Target, an HTH GntR-type domain-containing protein from Sporosarcina: MFIEIDMDSEVPIYIQLMNGLIEAIANGTLQTGNTLPSVRALASDLGINMHTVNKTYRELEKKGLVQIIPKSGTIVQQRTVDEAKLQQFTHLIRPMMAELLANGLTEEQVHQLSSDIMISIKEGDQ

Starting antibody Fv: VH: EVQLQESGAELVRPGTSVKMSCKAAGYTFTNKKLGWVKQRPGHGLEWIGDIRPGNGQTNYNEKFKGKATLTADTSSSTAYMQLSSLTSEDSALYYCARRRYSDNNLKAYWGQGTLVTVSA VL: DIVMTQSPASLSASVGETVTITCRASENIGYSLTWYQQKQGKSPQLLVYNARRLAEGVPSRFSGSGSGTQFSLKINSLQPEDFGSYYCQHYDLKSSTFGTGTKLEIK

In silico complex, binder last:
């Protein structure tokens, strides 16, 4: 599993790593029950400090995507989306949808854009 | 520049097994799904399954569970499909294929096909 | 499993005509539909993905439409190179299904 980190980006490294792992879960590279690399191993492979990896794993756990189990490692969790979680996603997405409509995209164009984004995540270049 | 090169035609007997290969070039083999497709004359295209070579994860069409086994060898960038308990219905052209999304476009890459003939 | 049904199964047409091939999904698949062209003796070639998006290099006389359970591929002003077989395909993370196929023959 390879995650590209851009040291010159304005995006913090832990966010880049977190997004890479989220996409790996979304596209099936990481499946429920898989164990992520140890914090030390991943930090070494990517050339980043262990604090950044640890912060990333804790943020993924807060999102419900992994579970950190002491002495056993960090494991991809079976995901459940309840009504509260769905409302959180709705809140995050709403401003972007409004901006698309304000720029003149039709509802059909917004649906097509969403499909294009999803295929790019599933089939993305690596 | 993505290229998929499949193994040559196979003439095999009923009840035996056959294993075919798909050698990949021009991309990172380990992280991307590689699919397998069956084509019998008059029956169109059937999706068999896919494999993610880096971790060996597979998905199978229910029709092909127990018939097809997908594996990969990352050191040689080669995917394999084994068909078991061959019957005349397994006589077909078998493709490996992969999709790639880049530069805001989806592309599809297919091998040339492996012809399997099951004959008594 | 999702079943993909194409119509017609075969079609005869002349160069210069416009034809439409349809694909019906057994359940709502949104925009997750791809069209392939397969010429005799060749591997399939991608024409349309996400129901309506033309693949790179595909002539503008091809167009895809539809969403949900009903999809169409339209070919305006047929050319000699357009004859062959056409397949729709539904694809998601864990599975895929091809349509039954449409053979387009010269009249």
């Amino acid at each position: 599993m390879f995650i590209e980190i851009d040291m010159d980006s304005e995006v913090p490294i832990y966010i880049q790593l977190m997004n890479g792992l989220i996409e790996a879960i979304a596209n099936g590279t990481l499946q429920t029950g898989n164990t992520l690399p140890s914090v030390r191993a991943l930090a070494s492979d990517l050339g980043i400090n262990m604090h950044t990896v640890n912060k990333t794993y804790r943020e993924l756990e807060k999102k419900g995507l992994v579970q950190i189990i002491p002495k056993s490692g960090t494991i991809v969790q079976q995901r459940t989306v309840d009504e509260a979680k769905l409302q959180q996603f709705t809140h995050l997405i709403r401003p972007m949808m409004a901006e698309l409509l304000a720029n003149g995209l039709t509802e059909e164009q917004v649906h097509q854009l969403s499909s294009d984004i999803m295929i790019s995540i599933k089939e993305g270049d690596q | 520049e993505v290229q998929l090169q499949e193994s040559g035609a196979e003439l095999v007997r009923p009840g035996t097994s056959v294993k075919m290969s798909c050698k990949a070039a021009g991309y990172t083999f380990t992280n991307k799904k590689l699919g397998w497709v069956k084509q019998r004359p008059g029956h169109g295209l059937e999706w068999i399954g896919d494999i993610r070579p880096g971790n060996g994860q597979t998905n199978y069409n229910e029709k092909f569970k127990g018939k097809a086994t997908l594996t990969a060898d990352t050191s040689s960038s080669t995917a394999y499909m084994q068909l078991s308990s061959l019957t005349s219905e397994d006589s077909a052209l078998y493709y490996c294929a992969r999709r790639r999304y880049s530069d805001n476009n989806l592309k599809a890459y297919w091998g040339q096909g492996t012809l399997v003939t099951v004959s008594a | 499993d999702i079943v993909m049904t194409q119509s017609p199964a075969s079609l005869s047409a002349s160069v210069g005509e416009t034809v439409t091939i349809t694909c019906r999904a057994s359940e709502n698949i949104g925009y997750s539909l791809t069209w392939y062209q397969q010429k005799q003796g060749k591997s399939p070639q991608l024409l349309v993905y996400n129901a309506r998006r033309l693949a790179e290099g595909v002539p503008s006389r091809f167009s895809g439409s539809g969403s949900g359970t009903q999809f169409s591929l339209k070919i305006n002003s047929l050319q000699p190179e357009d004859f062959g077989s056409y397949y729709c395909q539904h694809y998601d993370l864990k599975s895929s299904t091809f349509g039954t196929g449409t053979k387009l023959e010269i009249k």

The site combines a helix running from Glu108 to Glu123, the tail just after it (Gly124 and Asp125), and a patch from Asn27 to Gln31 where another helix turns into a loop. The long helix and tail present several acidic side chains around hydrophobic Ile119 and basic Lys122.

Antibody residues carry the prefix H: or L: for the heavy or light chain and are numbered sequentially along each chain; target residues have no prefix. All structures and binding effects here are computed, and none has been measured. Each design is built on and compared with the template, the best design so far.

## Design 1: H:Lys33

Changing H:lysine 33 to arginine is predicted to leave binding about the same. The lysine has no stable contact, and the arginine only grazes Glu123. Nearby, H:Lys32 gains a salt bridge to Asp125 while H:Arg99 stops resting against Glu123, so the effects may cancel. The starting Fv remains the template.

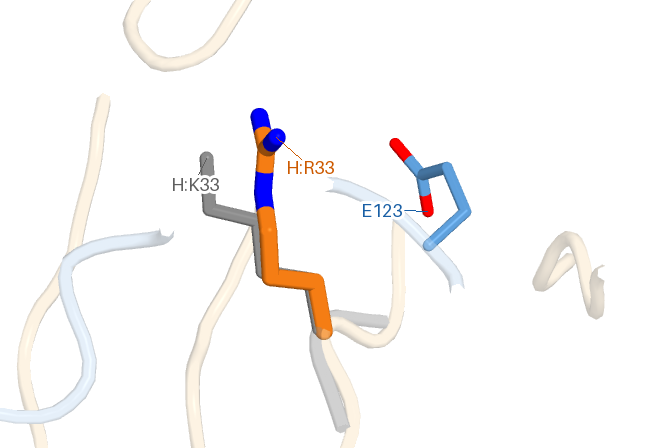
H:lysine 33 to arginine near Glu123, with the old side chain in gray, the new one in orange and the target in blue. In every panel, a dashed line is a polar contact in that particular model; the text counts only contacts that most of the models share.

## Design 2: L:Asn50, L:Arg53, L:Asp92

Together, L:asparagine 50 to isoleucine, L:arginine 53 to tyrosine and L:aspartate 92 to glutamate are predicted to impair binding. In the template, L:Asn50 hydrogen-bonds with Gln112, Ser115 and Asp116, L:Arg53 forms a salt bridge with Asp116, and L:Asp92 brushes Lys122. The variant cannot be placed reliably on the target. Losing a polar side chain and a positive charge beside Asp116 is a plausible cause.

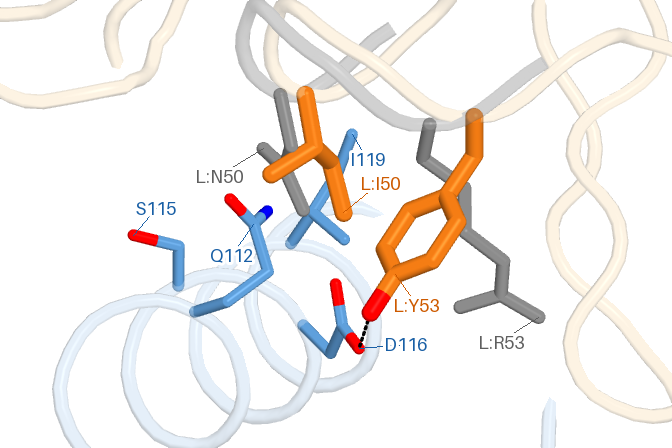
L:asparagine 50 to isoleucine and L:arginine 53 to tyrosine, with Gln112, Ser115, Asp116 and Ile119.

## Design 3: H:Asn55

Predicted binding is essentially unchanged by H:asparagine 55 to threonine. The asparagine, in CDR-H2, only skims Gly28 and Thr29, and threonine makes no lasting contact. There seems to be little to lose here in this template, and the substitution is not kept.

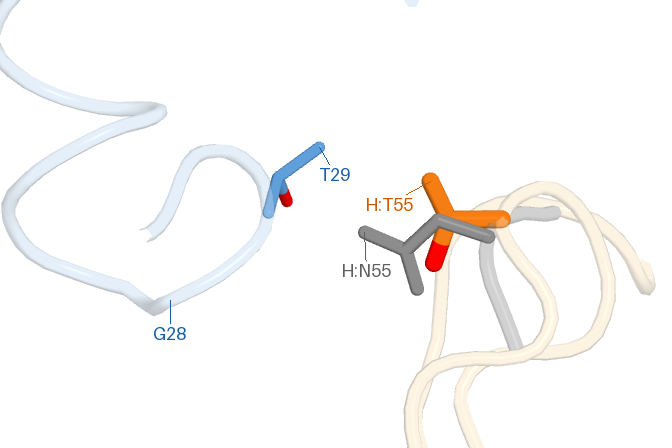
H:asparagine 55 to threonine, beside Gly28 and Thr29.

## Design 4: H:Arg99, L:Tyr31, L:Leu93

This design takes H:arginine 99, L:tyrosine 31 and L:leucine 93 each to proline, and is predicted to impair binding. H:Arg99 originally lies against Glu123, and L:Leu93 against Asn27 and Lys122. L:Tyr31 hydrogen-bonds to Glu108 and covers His111 and Ser115. No dependable complex emerges for the variant. Prolines remove these side chains and restrict the backbone, which may also distort the loops.

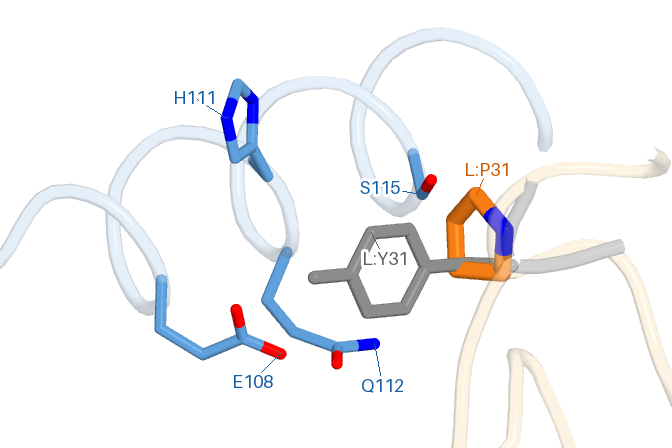
L:tyrosine 31 to proline, overlaid on the template's pose, with Glu108, His111, Gln112 and Ser115.

## Design 5: L:Tyr49

The framework substitution L:tyrosine 49 to arginine is predicted to impair binding. The tyrosine makes only marginal contact with Ile119, and the variant's position on the target is uncertain, so the contacts do not explain the result.

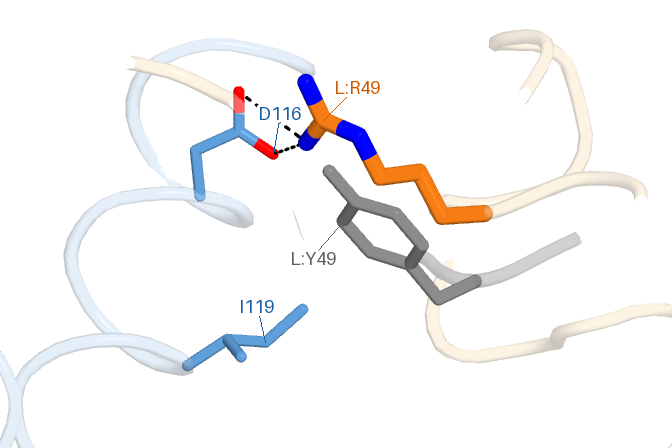
L:tyrosine 49 to arginine, near Asp116 and Ile119.

## Design 6: L:Leu93

Shortening L:leucine 93 to alanine is predicted to impair binding. The leucine reaches from CDR-L3 to Asn27 and Lys122, spanning separate segments of the target. The alanine variant gives no trustworthy binding geometry, but as a lone substitution it suggests that a methyl group is too small to fill this space.

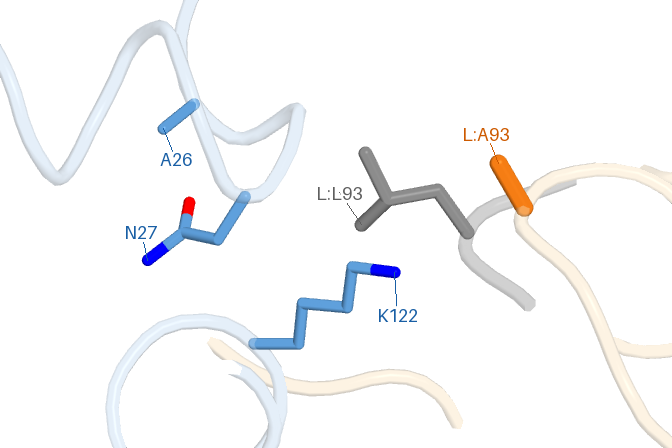
L:leucine 93 to alanine, with Ala26, Asn27 and Lys122.

## Design 7: H:Leu106, L:Arg52, L:Tyr91

Combining H:leucine 106 to isoleucine, L:arginine 52 to valine and L:tyrosine 91 to phenylalanine is predicted to impair binding. In the template, H:Leu106 sits against Ile119 and Glu123, L:Arg52 forms a salt bridge with Glu108, and L:Tyr91 has no consistent partner. The new contacts cannot be assigned. Valine cannot keep the salt bridge, making it the likeliest cause, though the milder substitutions may contribute.

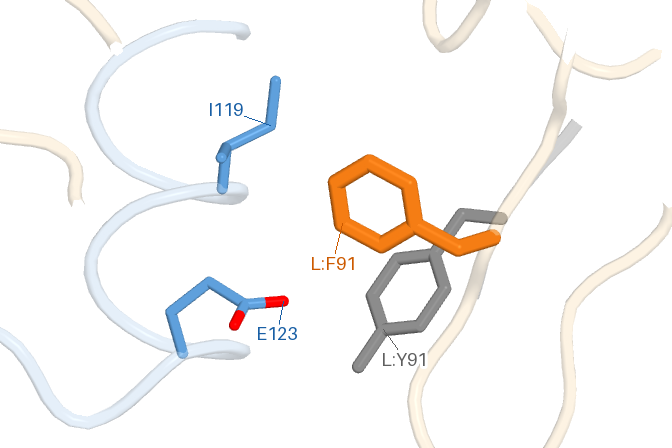
L:tyrosine 91 to phenylalanine, with Ile119 and Glu123.

## Design 8: H:Arg99, H:Arg100, L:Tyr31

With H:arginine 99 to lysine, H:arginine 100 to glycine and L:tyrosine 31 to serine, the prediction is impaired binding. The bound arrangement is unclear, including whether lysine keeps the contact of H:Arg99 with Glu123. Glycine cannot replace the salt bridge from H:Arg100 to Asp125, and serine is probably too short to reach Glu108 and cover His111 as tyrosine does.

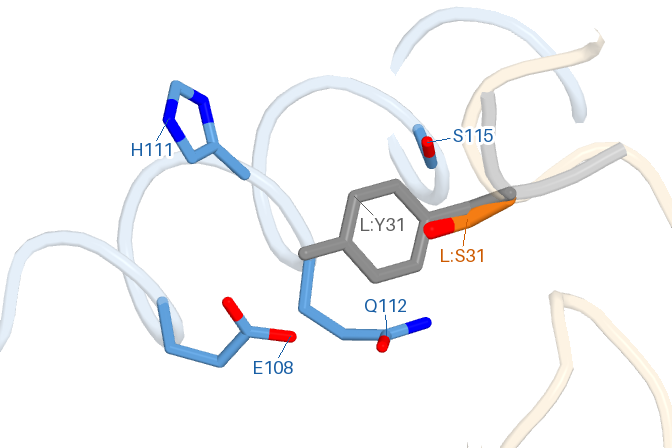
L:tyrosine 31 to serine, overlaid on the template's pose, with Glu108, His111, Gln112 and Ser115.

## Design 9: H:Arg52, L:Tyr31, L:Arg53

The substitutions H:arginine 52 to tyrosine, L:tyrosine 31 to serine and L:arginine 53 to glycine are predicted to impair binding. H:Arg52 normally lies along Gly28 and Thr29, hydrogen-bonding to Thr29 and the Asn27 backbone. The light chain meanwhile loses its ring beside His111 and its salt bridge to Asp116. The variant has no reliable modelled complex, but its hold on both loop and helix may suffer.

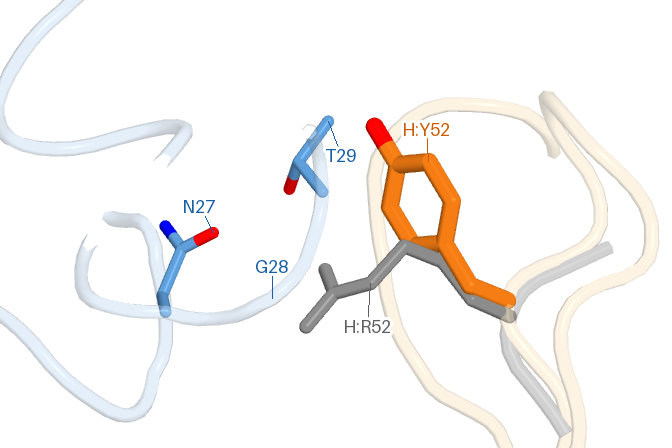
H:arginine 52 to tyrosine, beside Asn27, Gly28 and Thr29.

## Design 10: H:Thr28, L:Tyr31, L:Arg52

Changing H:threonine 28 to glutamine, L:tyrosine 31 to threonine and L:arginine 52 to histidine is predicted to impair binding. H:Thr28 has no regular contact, whereas L:Tyr31 and L:Arg52 both engage Glu108. The new interface is uncertain, but a short threonine and a mostly neutral histidine seem poorer partners for that carboxylate. The template is still the starting Fv.

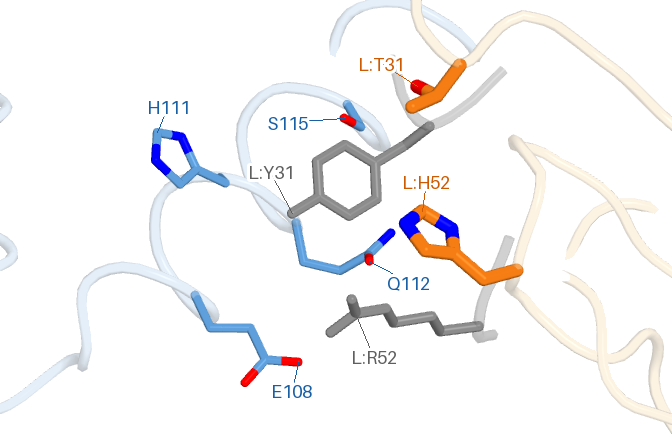
L:tyrosine 31 to threonine and L:arginine 52 to histidine, with Glu108, His111, Gln112 and Ser115.

## Design 11: H:Gly54, L:Tyr91, L:Leu93

Together, H:glycine 54 to tryptophan, L:tyrosine 91 to aspartate and L:leucine 93 to phenylalanine are predicted to improve binding, and this design becomes the template. H:Trp54 reaches Phe2, where glycine offered no contact. L:Phe93 keeps the leucine's contacts with Asn27 and Lys122 and adds Ala26. L:Asp91 gains a backbone hydrogen bond to Lys122.

The added aromatic packing may outweigh the like charges now close together: L:Asp91 near Glu123, and H:Arg99 near Lys122. No substitution can be credited separately.

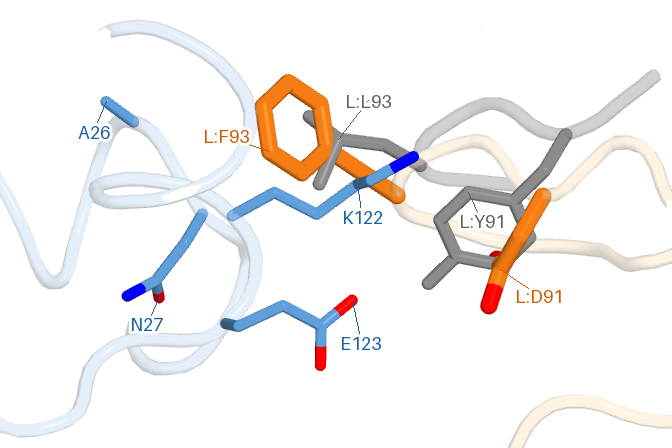
L:leucine 93 to phenylalanine and L:tyrosine 91 to aspartate, with Ala26, Asn27, Lys122 and Glu123.

## Design 12: H:Trp54, L:Ser32, L:Phe93

The combination of H:tryptophan 54 to glycine, L:serine 32 to aspartate and L:phenylalanine 93 to serine is predicted to impair binding. L:Asp32 turns a glancing contact with Lys122 into a salt bridge. However, H:Gly54 loses Phe2, and L:Ser93 loses Ala26, Asn27 and Lys122. The new charge pair apparently cannot make up for the missing rings, and design 11 stays the template.

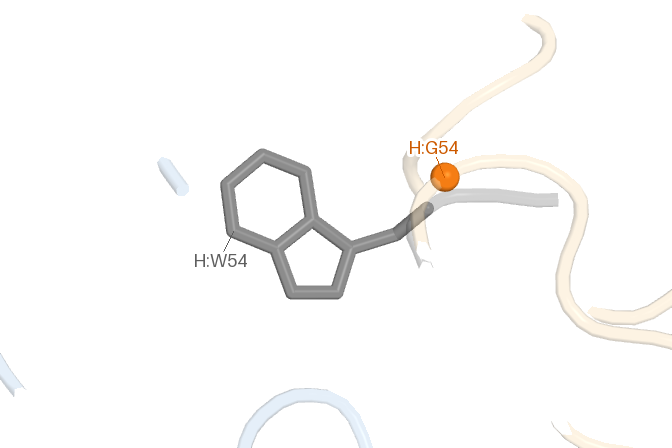
H:tryptophan 54 to glycine, with the template overlaid on the new pose and no target residue close enough to draw.

## Design 13: H:Gln57

Shortening H:glutamine 57 to asparagine is predicted to improve binding greatly, giving a new template. Glutamine touches and hydrogen-bonds to Gln31. Asparagine still rests against Gln31 but bonds to Asn34 and the Thr29 backbone, which suggests that an amide one methylene shorter fits this loop better.

Elsewhere, hydrogen bonds appear from H:Asn55 to the Thr29 backbone, from the H:Tyr101 backbone to Asp125, and from L:Ser32 to Lys122. H:Arg99 no longer sits close to the like charge of Lys122. In exchange, Asp125 loses its packing with H:Lys32 and its salt bridge with H:Arg100.

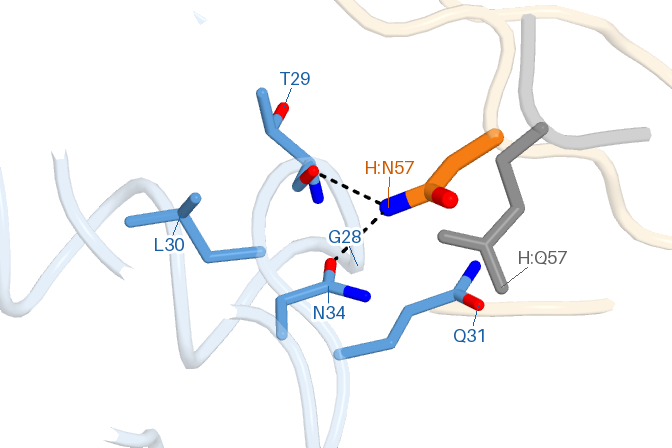
H:glutamine 57 to asparagine, with Gly28, Thr29, Leu30, Gln31 and Asn34.

## Design 14: L:Tyr49

On this template, L:tyrosine 49 to arginine is predicted to impair binding severely. The tyrosine now rests against Ile119, so replacing it may cost more than in design 5. That reading is tentative, because the variant does not settle into a reliable complex.

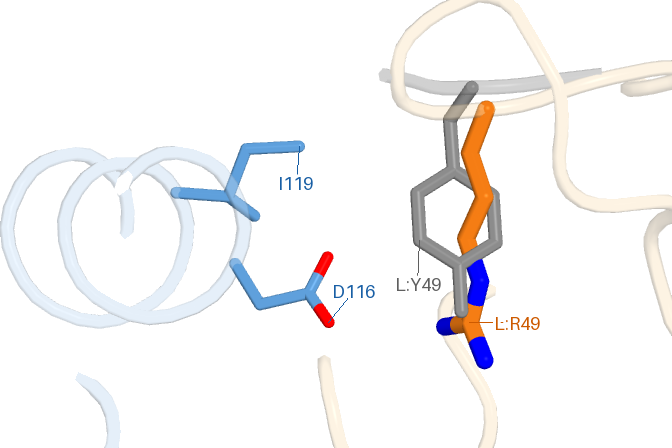
L:tyrosine 49 to arginine, overlaid on the template's pose, with Asp116 and Ile119.

## Design 15: H:Tyr101

Changing H:tyrosine 101 to phenylalanine makes little difference to predicted binding. Phenylalanine keeps the packing with Ile119 and Ser120 and the backbone hydrogen bond to Asp125. It also meets Asp116, while L:Tyr49 loses its contact with Ile119. The hydroxyl appears dispensable in this setting, and the template keeps tyrosine.

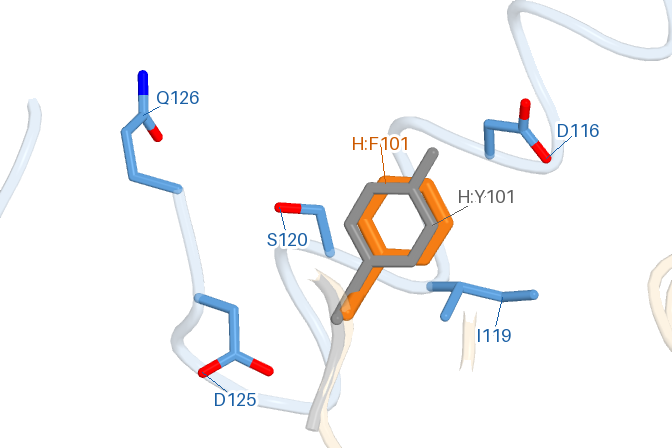
H:tyrosine 101 to phenylalanine, with Asp116, Ile119, Ser120, Asp125 and Gln126.

## Design 16: L:Tyr31, L:Ser32, L:Arg52

For L:tyrosine 31 to alanine, L:serine 32 to glutamine and L:arginine 52 to glutamate, the prediction is greatly impaired binding. In the template, L:Tyr31 and L:Arg52 hold Glu108, and L:Ser32 hydrogen-bonds to Lys122. The variant's placement is doubtful, but alanine removes the ring and its hydroxyl, and glutamate would be expected to repel Glu108. Design 13 remains the template.

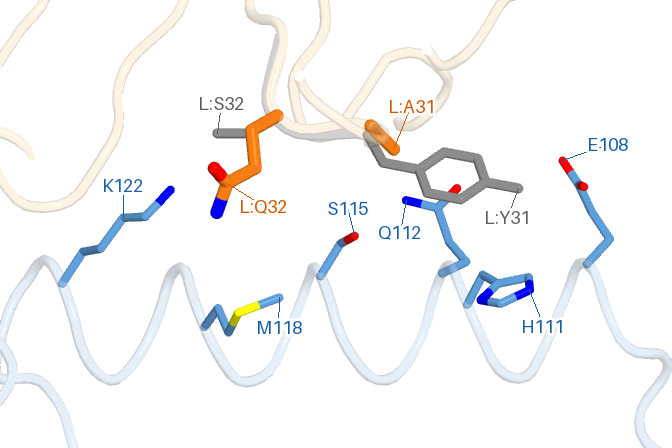
L:tyrosine 31 to alanine and L:serine 32 to glutamine, overlaid on the template's pose, with Glu108, His111, Gln112, Ser115, Met118 and Lys122.

## Design 17: H:Lys33, H:Thr58, L:Tyr49

Combining H:lysine 33 to arginine, H:threonine 58 to serine and L:tyrosine 49 to arginine is predicted to improve binding, and all three are kept. H:Arg33 forms a salt bridge with Glu123, which lysine only grazed. L:Arg49 trades packing against Ile119 for a salt bridge with Asp116, while H:Ser58 loses the threonine's backbone hydrogen bond to Gln31.

H:Tyr101 now touches and hydrogen-bonds to Asp116, and L:Asn50 adds a hydrogen bond to Gln112. Contacts lapse between H:Trp54 and Met1, L:Ser32 and Lys122, and L:Asn50 and Ile119.

The new salt bridges suit the acidic helix. Yet on their own, H:Arg33 is predicted to be neutral (design 1) and L:Arg49 harmful (designs 5 and 14), so any benefit seems to depend on the surrounding sequence.

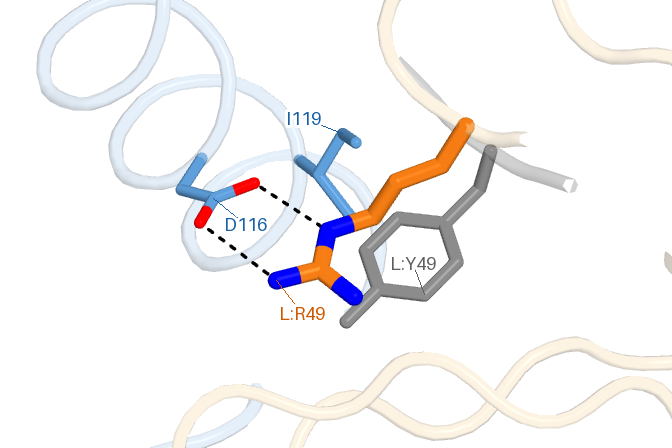
L:tyrosine 49 to arginine, beside Asp116 and Ile119.

## The resulting antibody

Design 17 is the best overall, with predicted binding greatly improved over the start. It carries H:Trp54, L:Asp91 and L:Phe93 from design 11, H:Asn57 from design 13, and its own H:Arg33, H:Ser58 and L:Arg49.

Final sequence: VH: EVQLQESGAELVRPGTSVKMSCKAAGYTFTNKRLGWVKQRPGHGLEWIGDIRPWNGNSNYNEKFKGKATLTADTSSSTAYMQLSSLTSEDSALYYCARRRYSDNNLKAYWGQGTLVTVSA VL: DIVMTQSPASLSASVGETVTITCRASENIGYSLTWYQQKQGKSPQLLVRNARRLAEGVPSRFSGSGSGTQFSLKINSLQPEDFGSYYCQHDDFKSSTFGTGTKLEIK

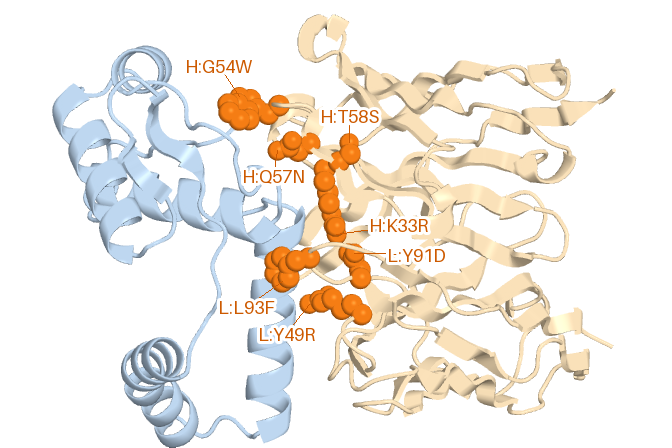
The final complex, with the target in pale blue, the antibody in pale orange and side chains that differ from the start as orange spheres.

## What the target wants

Along the acidic helix and tail, the predictions favor positive charges and hydrogen-bond donors. L:Arg52 and L:Tyr31 meet Glu108; L:Arg49, L:Asn50 and L:Arg53 surround Asp116; H:Arg33 and H:Arg99 pair with Glu123; and H:Lys32 and H:Arg98 pair with Asp125.

They also favor large hydrophobic side chains: H:Tyr101 (or phenylalanine) and H:Leu106 against Ile119, L:Phe93 among Ala26, Asn27, Met118, Ile121 and Lys122, and H:Trp54 against Phe2 and Pro37. The loop around Thr29 suits polar groups that can reach its backbone, as H:Asn55 and H:Asn57 do, with H:Arg52 holding Asn27. H:Asn57 is the only lone substitution with a predicted gain.

The predictions argue against a small residue at L:93. With less certainty, since the substitutions come in groups, they also disfavor shrinking L:Tyr31, removing or reversing the charges facing Glu108 and Asp116, and putting prolines at contact positions. Adding positive charge is not enough in itself, as arginine at L:49 is favored only alongside other substitutions.